The target is a DUF2917 domain-containing protein from Neisseriales, possibly just one domain of it.

Target sequence: MNTQLSLTPNEVIRLPTGSRWECVGGIGWLTQHGQDVKLRCGFAIDITDPAGAVVEAMGGALQLRLSDSAPVAFGRLIESRRRLA

Starting antibody Fv, with heavy and light chains each numbered sequentially: VH: QVQLVQSGGEVKKPGASVKVSCKASGYTFTGYFISWVRQAPGQGLEWMGWIDTNSGDAKYAQKVQGRVSMTIDTHTSTANMELRSLRSDDTAVYYCAKIKGGLGVILLDKAFDVWGQGTTVTVSS VL: DVVMTQSPLSLPVTLGQPASISCRSSQSLQTPNGNNILSWFQQRPGQSPRRLIYKASNRASGVPDRFSGSGSGTDFTLKISRVEAEDVGVYYCMQVLHYPPTFGGGTKVEIK

In silico complex, binder last:
């Protein structure tokens, strides 16, 4: 399943526990387990905090992609050929 | 216009169950979470849980865990909350509210931007 | 759970005068970017809540400019510069940054 998000520095999101996300554009601040982590383009992170992880864009827009690693709870997108914002 | 329209009020006996519906219109239903919040007479707001309308996954407040079920029907753009084993202290107005998100992701900065009109549930013997 | 404490619990106000409502959280609501994830809601008598302020200081669409929010970290304030009759109701702060979401106990604004 291909899910992609774009967010601006003014937006704040929570990512679900048990998911894996890759930064595909920009740089993110990600907070889980009380720790702030810089998520750079080309890197991925597993969300392991039971409460999820809080994410913001640093500086400019951040683009994240849901990785195919595993939480079956995301299901599948049938016939998606474009990034969905 | 974005709206959440809830089912009508109900009177129930202790031990019964109640199901409150929340029908969405004016936006894409599966791009959001629906949160449930209740308010006992003369009291404040109490979060009960929320459901991801894309996946059907729900999380519940600890106080009602085990007695509540939240479900969705994408054909009718409707979220449902069922509360079982009703007690007199479950008497409240029950609200639904929306939060932008999907696939487990929640946009925190503009949460609870639209609320339903409320459903009064009275539990009396 | 994050405890949200509002004061005062009851706020009688003369029409045309300012009102100020305090909300304090047991944990910081500020993100690394400095965004404060705190919302204010108004509930008029017999009505559902209506969002007034998001991110501590941003007015929601359609909210009159006599409403303003300020604060950061753990201390937040909602101000009404000149109270009108339609402002009667209960005002709630809320946080959603920390799971689970939690509300303040409310502040009842009434005309004296």
């Amino acid at each position: 399943m291909n899910t992609q998000l774009s967010l601006t520095p003014n937006e704040v999101i929570r990512l679900p526990t048990g998911s894996r996300w890759e930064c595909v554009g920009g740089i993110g601040w990600l907070t889980q387990h009380g720790q702030d982590v810089k998520l750079r383009c080309g890197f991925a992170i597993d969300i392991t905090d039971p409460a999820g992880a809080v994410v913001e864009a640093m500086g400019g827009a951040l683009q994240l992609r849901l990785s195919d690693s595993a939480p079956v709870a995301f299901g599948r997108l049938i016939e998606s050929r474009r990034r969905l914002a | 216009q974005v709206q959440l329209v809830q089912s009508g009020g109900e009177v129930k006996k202790p031990g019964a169950s109640v199901k409150v519906s929340c029908k969405a219109s004016g936006y894409t239903f599966t791009g959001y979470f629906i949160s449930w919040v209740r308010q006992a007479p003369g009291q404040g707001l109490e979060w009960m849980g929320w459901i991801d309308t894309n996946s059907g996954d729900a999380k519940y407040a600890q106080k009602v865990q085990g007695r509540v079920s939240m479900t969705i029907d994408t054909h009718t753009s409707t979220a449902n909350m069922e509360l079982r084993s009703l007690r007199s202290d479950d008497t409240a107005v029950y609200y639904c509210a929306k939060i932008k998100g999907g696939l487990g992701v929640i946009l925190l900065d503009k949460a609870f931007d639209v609320w339903g009109q409320g459903t009064t549930v009275t539990v009396s013997s | 759970d994050v405890v949200m404490t509002q004061s005062p619990l009851s706020l009688p106000v003369t029409l045309g005068q300012p009102a100020s409502i305090s909300c304090r959280s047991s944990q910081s609501l500020q993100t690394p970017n400095g965004n404060n994830i705190l919302s204010w809601f108004q509930q008029r008598p017999g009505q559902s809540p209506r969002r007034l302020i998001y991110k501590a200081s941003n007015r929601a669409s359609g909210v009159p400019d006599r409403f303003s929010g300020s604060g950061s970290g753990t201390d937040f304030t909602l101000k009404i510069s000149r109270v009108e009759a339609e402002d009667v109701g209960v005002y709630y702060c809320m946080q959603v940054l920390h799971y689970p979401p939690t509300f303040g106990g409310g502040t009842k604004v009434e005309i004296k």

All structures and effects on binding described here come from computational prediction, not from laboratory measurement.

Heavy L107, in CDR-H3, rests against target I13. Is the L107A variant predicted to weaken or strengthen the binder's association with the target?

Strengthen it, so L107A is carried forward. The alanine only grazes target V12 and I13, while heavy K110 gains a salt bridge to target E11. Leucine's packing is evidently dispensable, and the gain may come from a small adjustment of the loop.

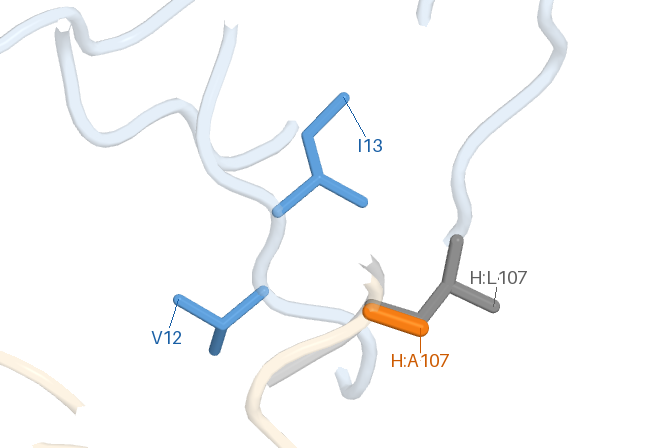
Heavy L107A beside target V12 and I13, with the old side chain gray, the new one orange and the target's residues blue. Here and below, any dashes link polar atoms that lie close in one sampled model; the description keeps to bonds found in a majority of the models.

Heavy G104, in the same loop, lightly brushes target R14 and P16. Does the G104Y variant bind more tightly in the model than the running best?

No; predicted binding is far weaker, and glycine stays. The tyrosine lies against target P16, but heavy D109 loses its hydrogen bond to the backbone of target V12. The ring may be accommodated at a cost to the rest of the loop.

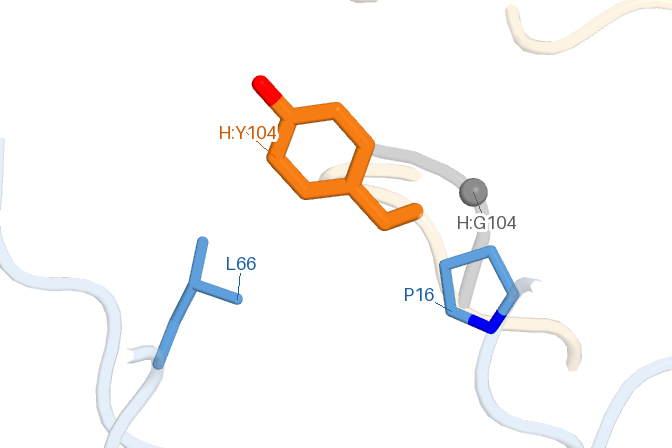
Heavy G104Y with target P16 and L66.

Heavy N54, in CDR-H2, has no lasting contact with the target. Is N54K expected to make the binder less effective?

No, more effective, and N54K joins L107A in the running best. The lysine makes no lasting contact either, and the salt bridge from heavy K110 to target E11 disappears. The contacts do not explain this gain.

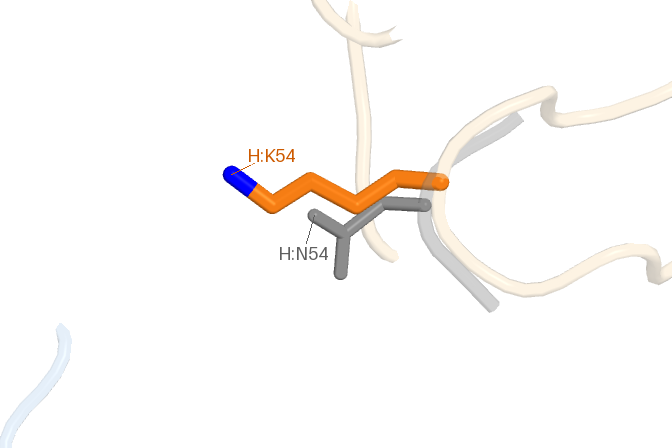
Heavy N54K, with no target residue near enough to be drawn.

Heavy G104 now skims target R14, L15 and P16. What is the computed verdict on G104E: tighter, looser or the same binding?

Much looser, and the replacement is dropped. Glutamate leans on target P16 but forms no salt bridge with nearby R14. It may give up glycine's backbone freedom while leaving a charge without a partner.

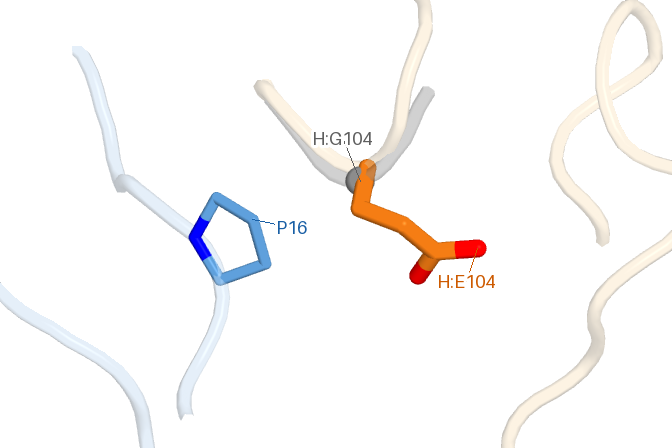
Heavy G104E with target P16.

Heavy L108, in CDR-H3, makes a backbone-to-backbone hydrogen bond with target V12 and nestles among V12, I13, R14 and V54. Does L108H weaken or strengthen the modelled association?

It weakens it greatly, so leucine is kept. The model can no longer place the binder with confidence, which leaves no new contacts to interpret. A flat, polar histidine probably suits this largely hydrophobic patch poorly.

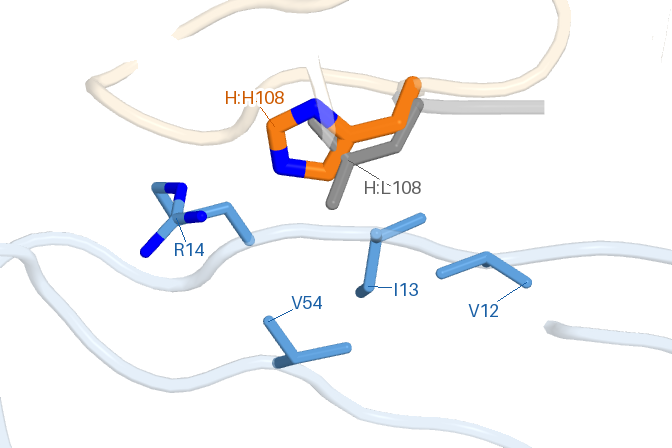
Heavy L108H with target V12, I13, R14 and V54.

Light I37, in CDR-L1, sits against target V12. Is the I37R variant predicted to bind more tightly than the running best?

No; it is far weaker and is discarded. Arginine keeps the V12 contact, adding a salt bridge to target E56 and a hydrogen bond to the backbone of target N10. Light N35 also bonds to N10. However, heavy D109 loses its bond to V12, light T31 its packing on E56, and light N35 its packing on V12. The new polar links seem not to repay the disturbance around them.

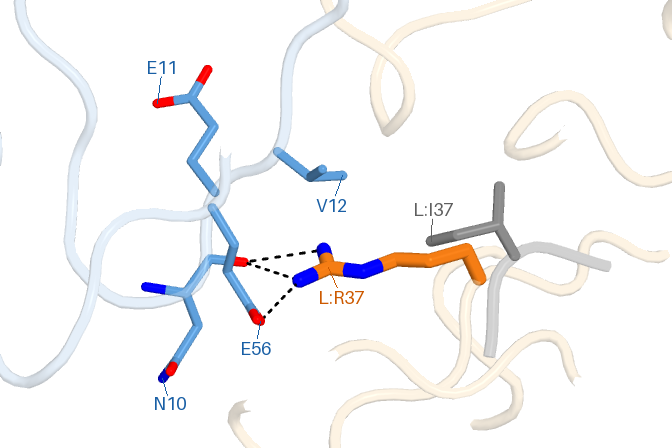
Light I37R with target N10, E11, V12 and E56.

Heavy G104 still makes only glancing contact with target R14, L15 and P16. Does G104K render the binder less effective in the prediction?

No; it is about equally effective, and the running best is unchanged. Lysine rests on target P16, as tyrosine and glutamate do, so that contact cannot account for their different outcomes. Its flexibility and positive charge may make it easier to accommodate.

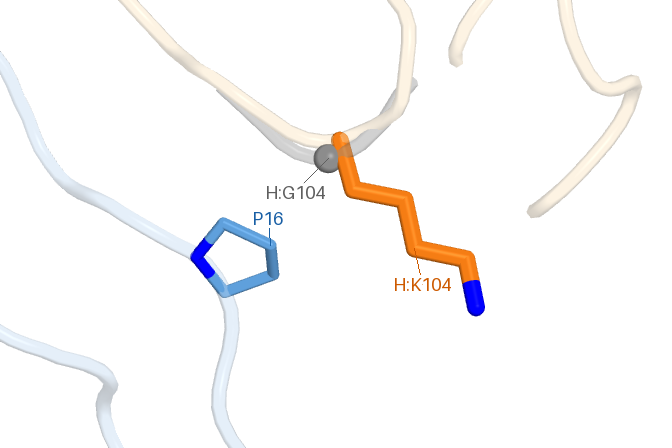
Heavy G104K with target P16.

Light K55, in CDR-L2, hydrogen-bonds to the backbone of target N10. Is binding with K55Y computed to be tighter, looser or the same?

Looser, so lysine remains. Tyrosine bonds to the backbone of both target N10 and V12, and heavy L103 gains contact with target M1. Heavy D109, though, loses its own bond to V12, suggesting that the tyrosine displaces a useful partner.

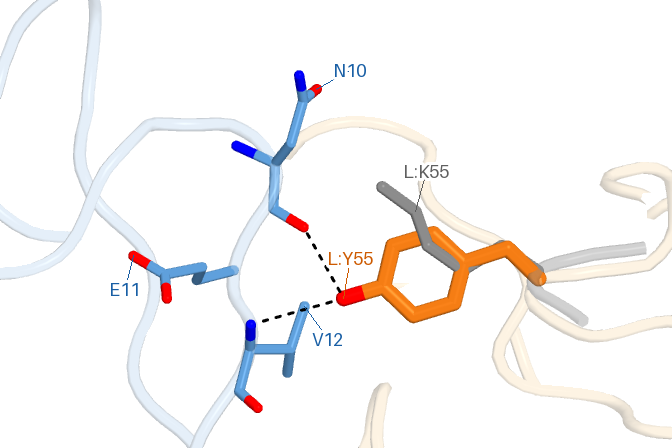
Light K55Y with target N10, E11 and V12.

Light I37 offers target V12 a branched, nonpolar surface. Is I37Q expected to weaken or strengthen the association?

Weaken it, by a wide margin, and isoleucine is retained. Glutamine still meets V12, but light N35 no longer does. Together with the arginine round, this suggests that longer, polar side chains fit poorly against this valine.

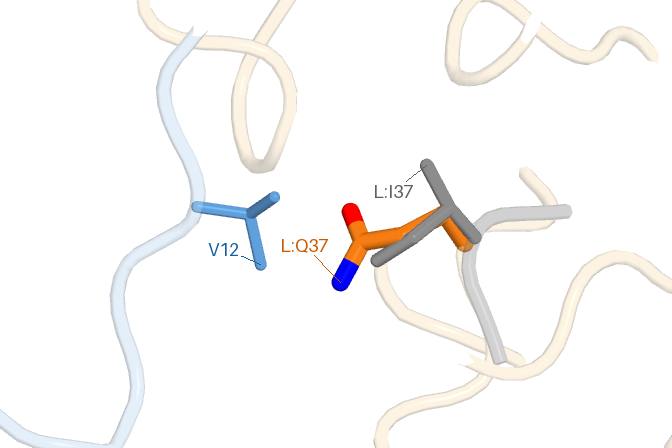
Light I37Q with target V12.

Light N35, also in CDR-L1, touches target V12 and hydrogen-bonds to target E56. Does the N35A variant bind more tightly than the running best in the model?

No, predicted binding is essentially unchanged, and the replacement is not adopted. Alanine scarcely reaches either residue. The asparagine's contacts therefore appear expendable, and its lost packing is unlikely to be the main problem with the light I37 variants.

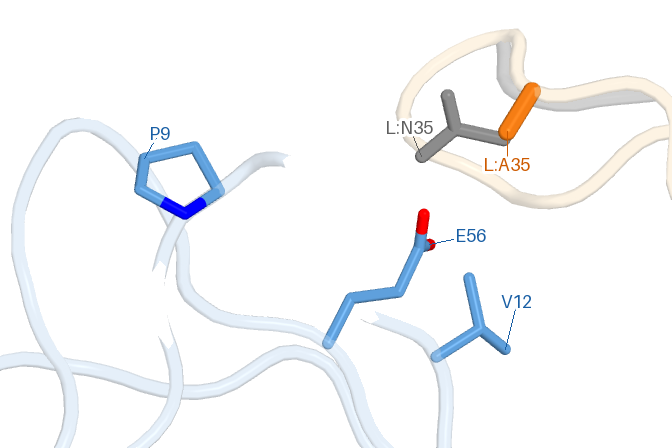
Light N35A with target P9, V12 and E56.

Light T31, in CDR-L1, presses on target V12 and E56 and hydrogen-bonds to E56. Is T31H predicted to make the binder less effective?

Yes, far less effective, so threonine stays. No reliable bound arrangement emerges. Threonine supplies a methyl group and a hydroxyl in little space, and a histidine ring is probably too bulky to do the same job.

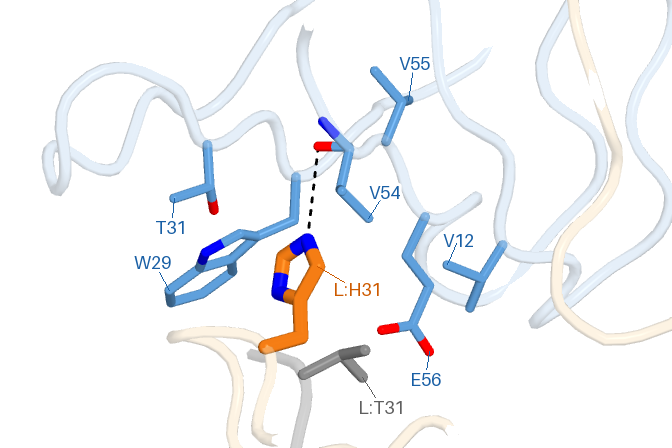
Light T31H with target V12, W29, T31, V54, V55 and E56.

Next door, light P32 lies against target W29 and D36. What is the modelled verdict on P32G: tighter, looser or the same?

About the same, and proline is kept. Glycine only brushes target W29, T31, D36 and E56. Heavy K100 gains a salt bridge to target E11, light T31 reaches target V54, and light N33 meets W29. Meanwhile, light N33 loses its bond to the backbone of target A57, and light L97 leaves V54. These gains and losses may roughly cancel.

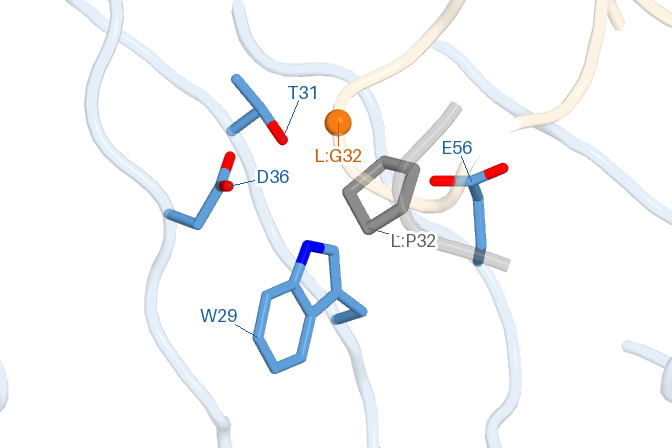
Light P32G with target W29, T31, D36 and E56.

Light V96, in CDR-L3, hydrogen-bonds through its backbone to target R14. Does V96Q weaken or strengthen the predicted association?

It does neither, and valine remains. Glutamine has only slight contact with R14, while heavy D109 gains packing on target V12. The lost bond seems either minor or compensated.

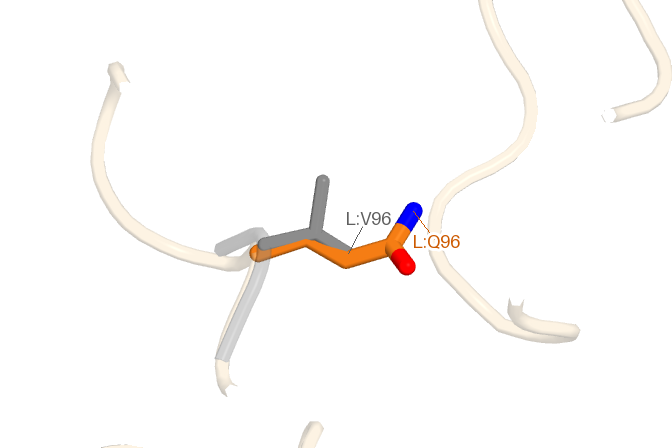
Light V96Q, with no target residue near enough to be drawn.

Heavy A107, in CDR-H3, just grazes target V12 and I13. Is the A107Y variant expected to bind more tightly than the running best?

Yes, it binds more tightly in the model and becomes the running best. Tyrosine restores packing on target I13, plausibly through its broad ring. Since alanine beats leucine and tyrosine beats alanine, shape probably matters here more than size alone.

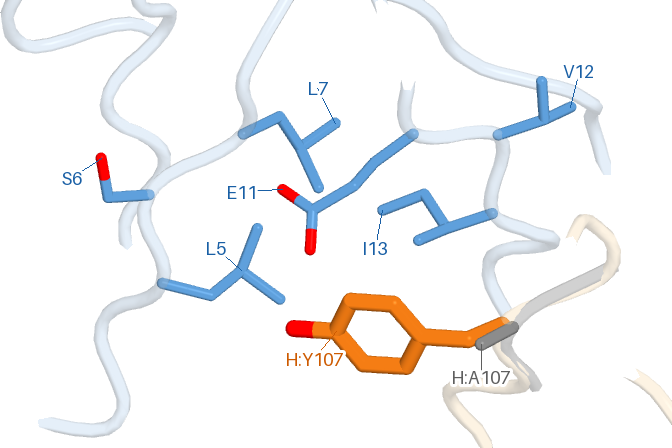
Heavy A107Y with target L5, S6, L7, E11, V12 and I13.

Heavy G104 sits at the edge of target R14, L15 and P16. Is G104T computed to render the binder less effective?

Yes, much less effective, so glycine is retained. Threonine contacts target P16 like the other replacements here. Its branching close to the backbone may strain the loop, though the contacts alone do not reveal why only lysine is tolerated.

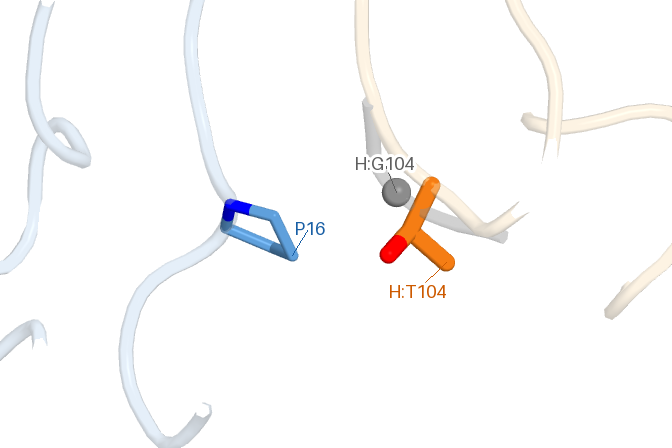
Heavy G104T with target P16.

The best design overall differs from the start by heavy N54K and L107Y. It is predicted to bind far better, with a confidently modelled interface.

Final sequence: VH: QVQLVQSGGEVKKPGASVKVSCKASGYTFTGYFISWVRQAPGQGLEWMGWIDTKSGDAKYAQKVQGRVSMTIDTHTSTANMELRSLRSDDTAVYYCAKIKGGLGVIYLDKAFDVWGQGTTVTVSS VL: DVVMTQSPLSLPVTLGQPASISCRSSQSLQTPNGNNILSWFQQRPGQSPRRLIYKASNRASGVPDRFSGSGSGTDFTLKISRVEAEDVGVYYCMQVLHYPPTFGGGTKVEIK

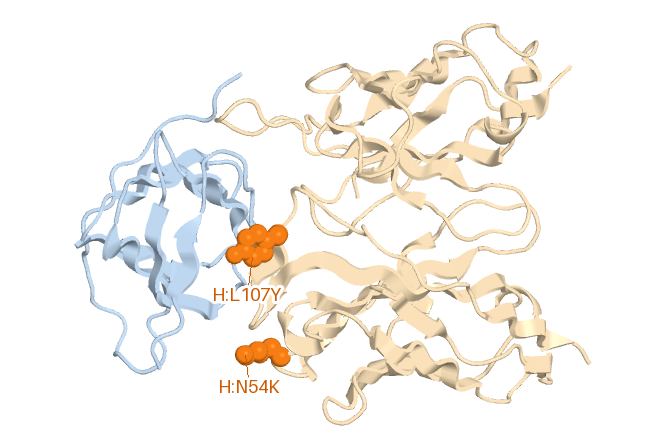
The whole final complex, with the target pale blue, the binder pale orange and the side chains that differ from the start as orange spheres.

The predictions favor a binder that follows target V12 to R14 with backbone hydrogen bonds from heavy I106 and L108, backed by hydrophobic packing. Leucine suits heavy 108, against target V12, I13, R14 and V54, and tyrosine is the best residue tried at heavy 107, against I13. Heavy V105 covers target L5, I13, L15 and W21, although no round tests it. Lysine is preferred at heavy 54, for reasons that remain unclear.

On the light chain, the predictions favor nonpolar I37 against target V12, compact T31 bonding to target E56, and K55 at the backbone of target N10. Light P32, N35 and V96 each tolerate the replacement tried. They argue against histidine at heavy 108 or light 31, long polar side chains at light 37, tyrosine at light 55, and tyrosine, glutamate or threonine in place of heavy G104. New contacts are no guarantee of improvement, especially when they cost heavy D109 its hydrogen bond to target V12.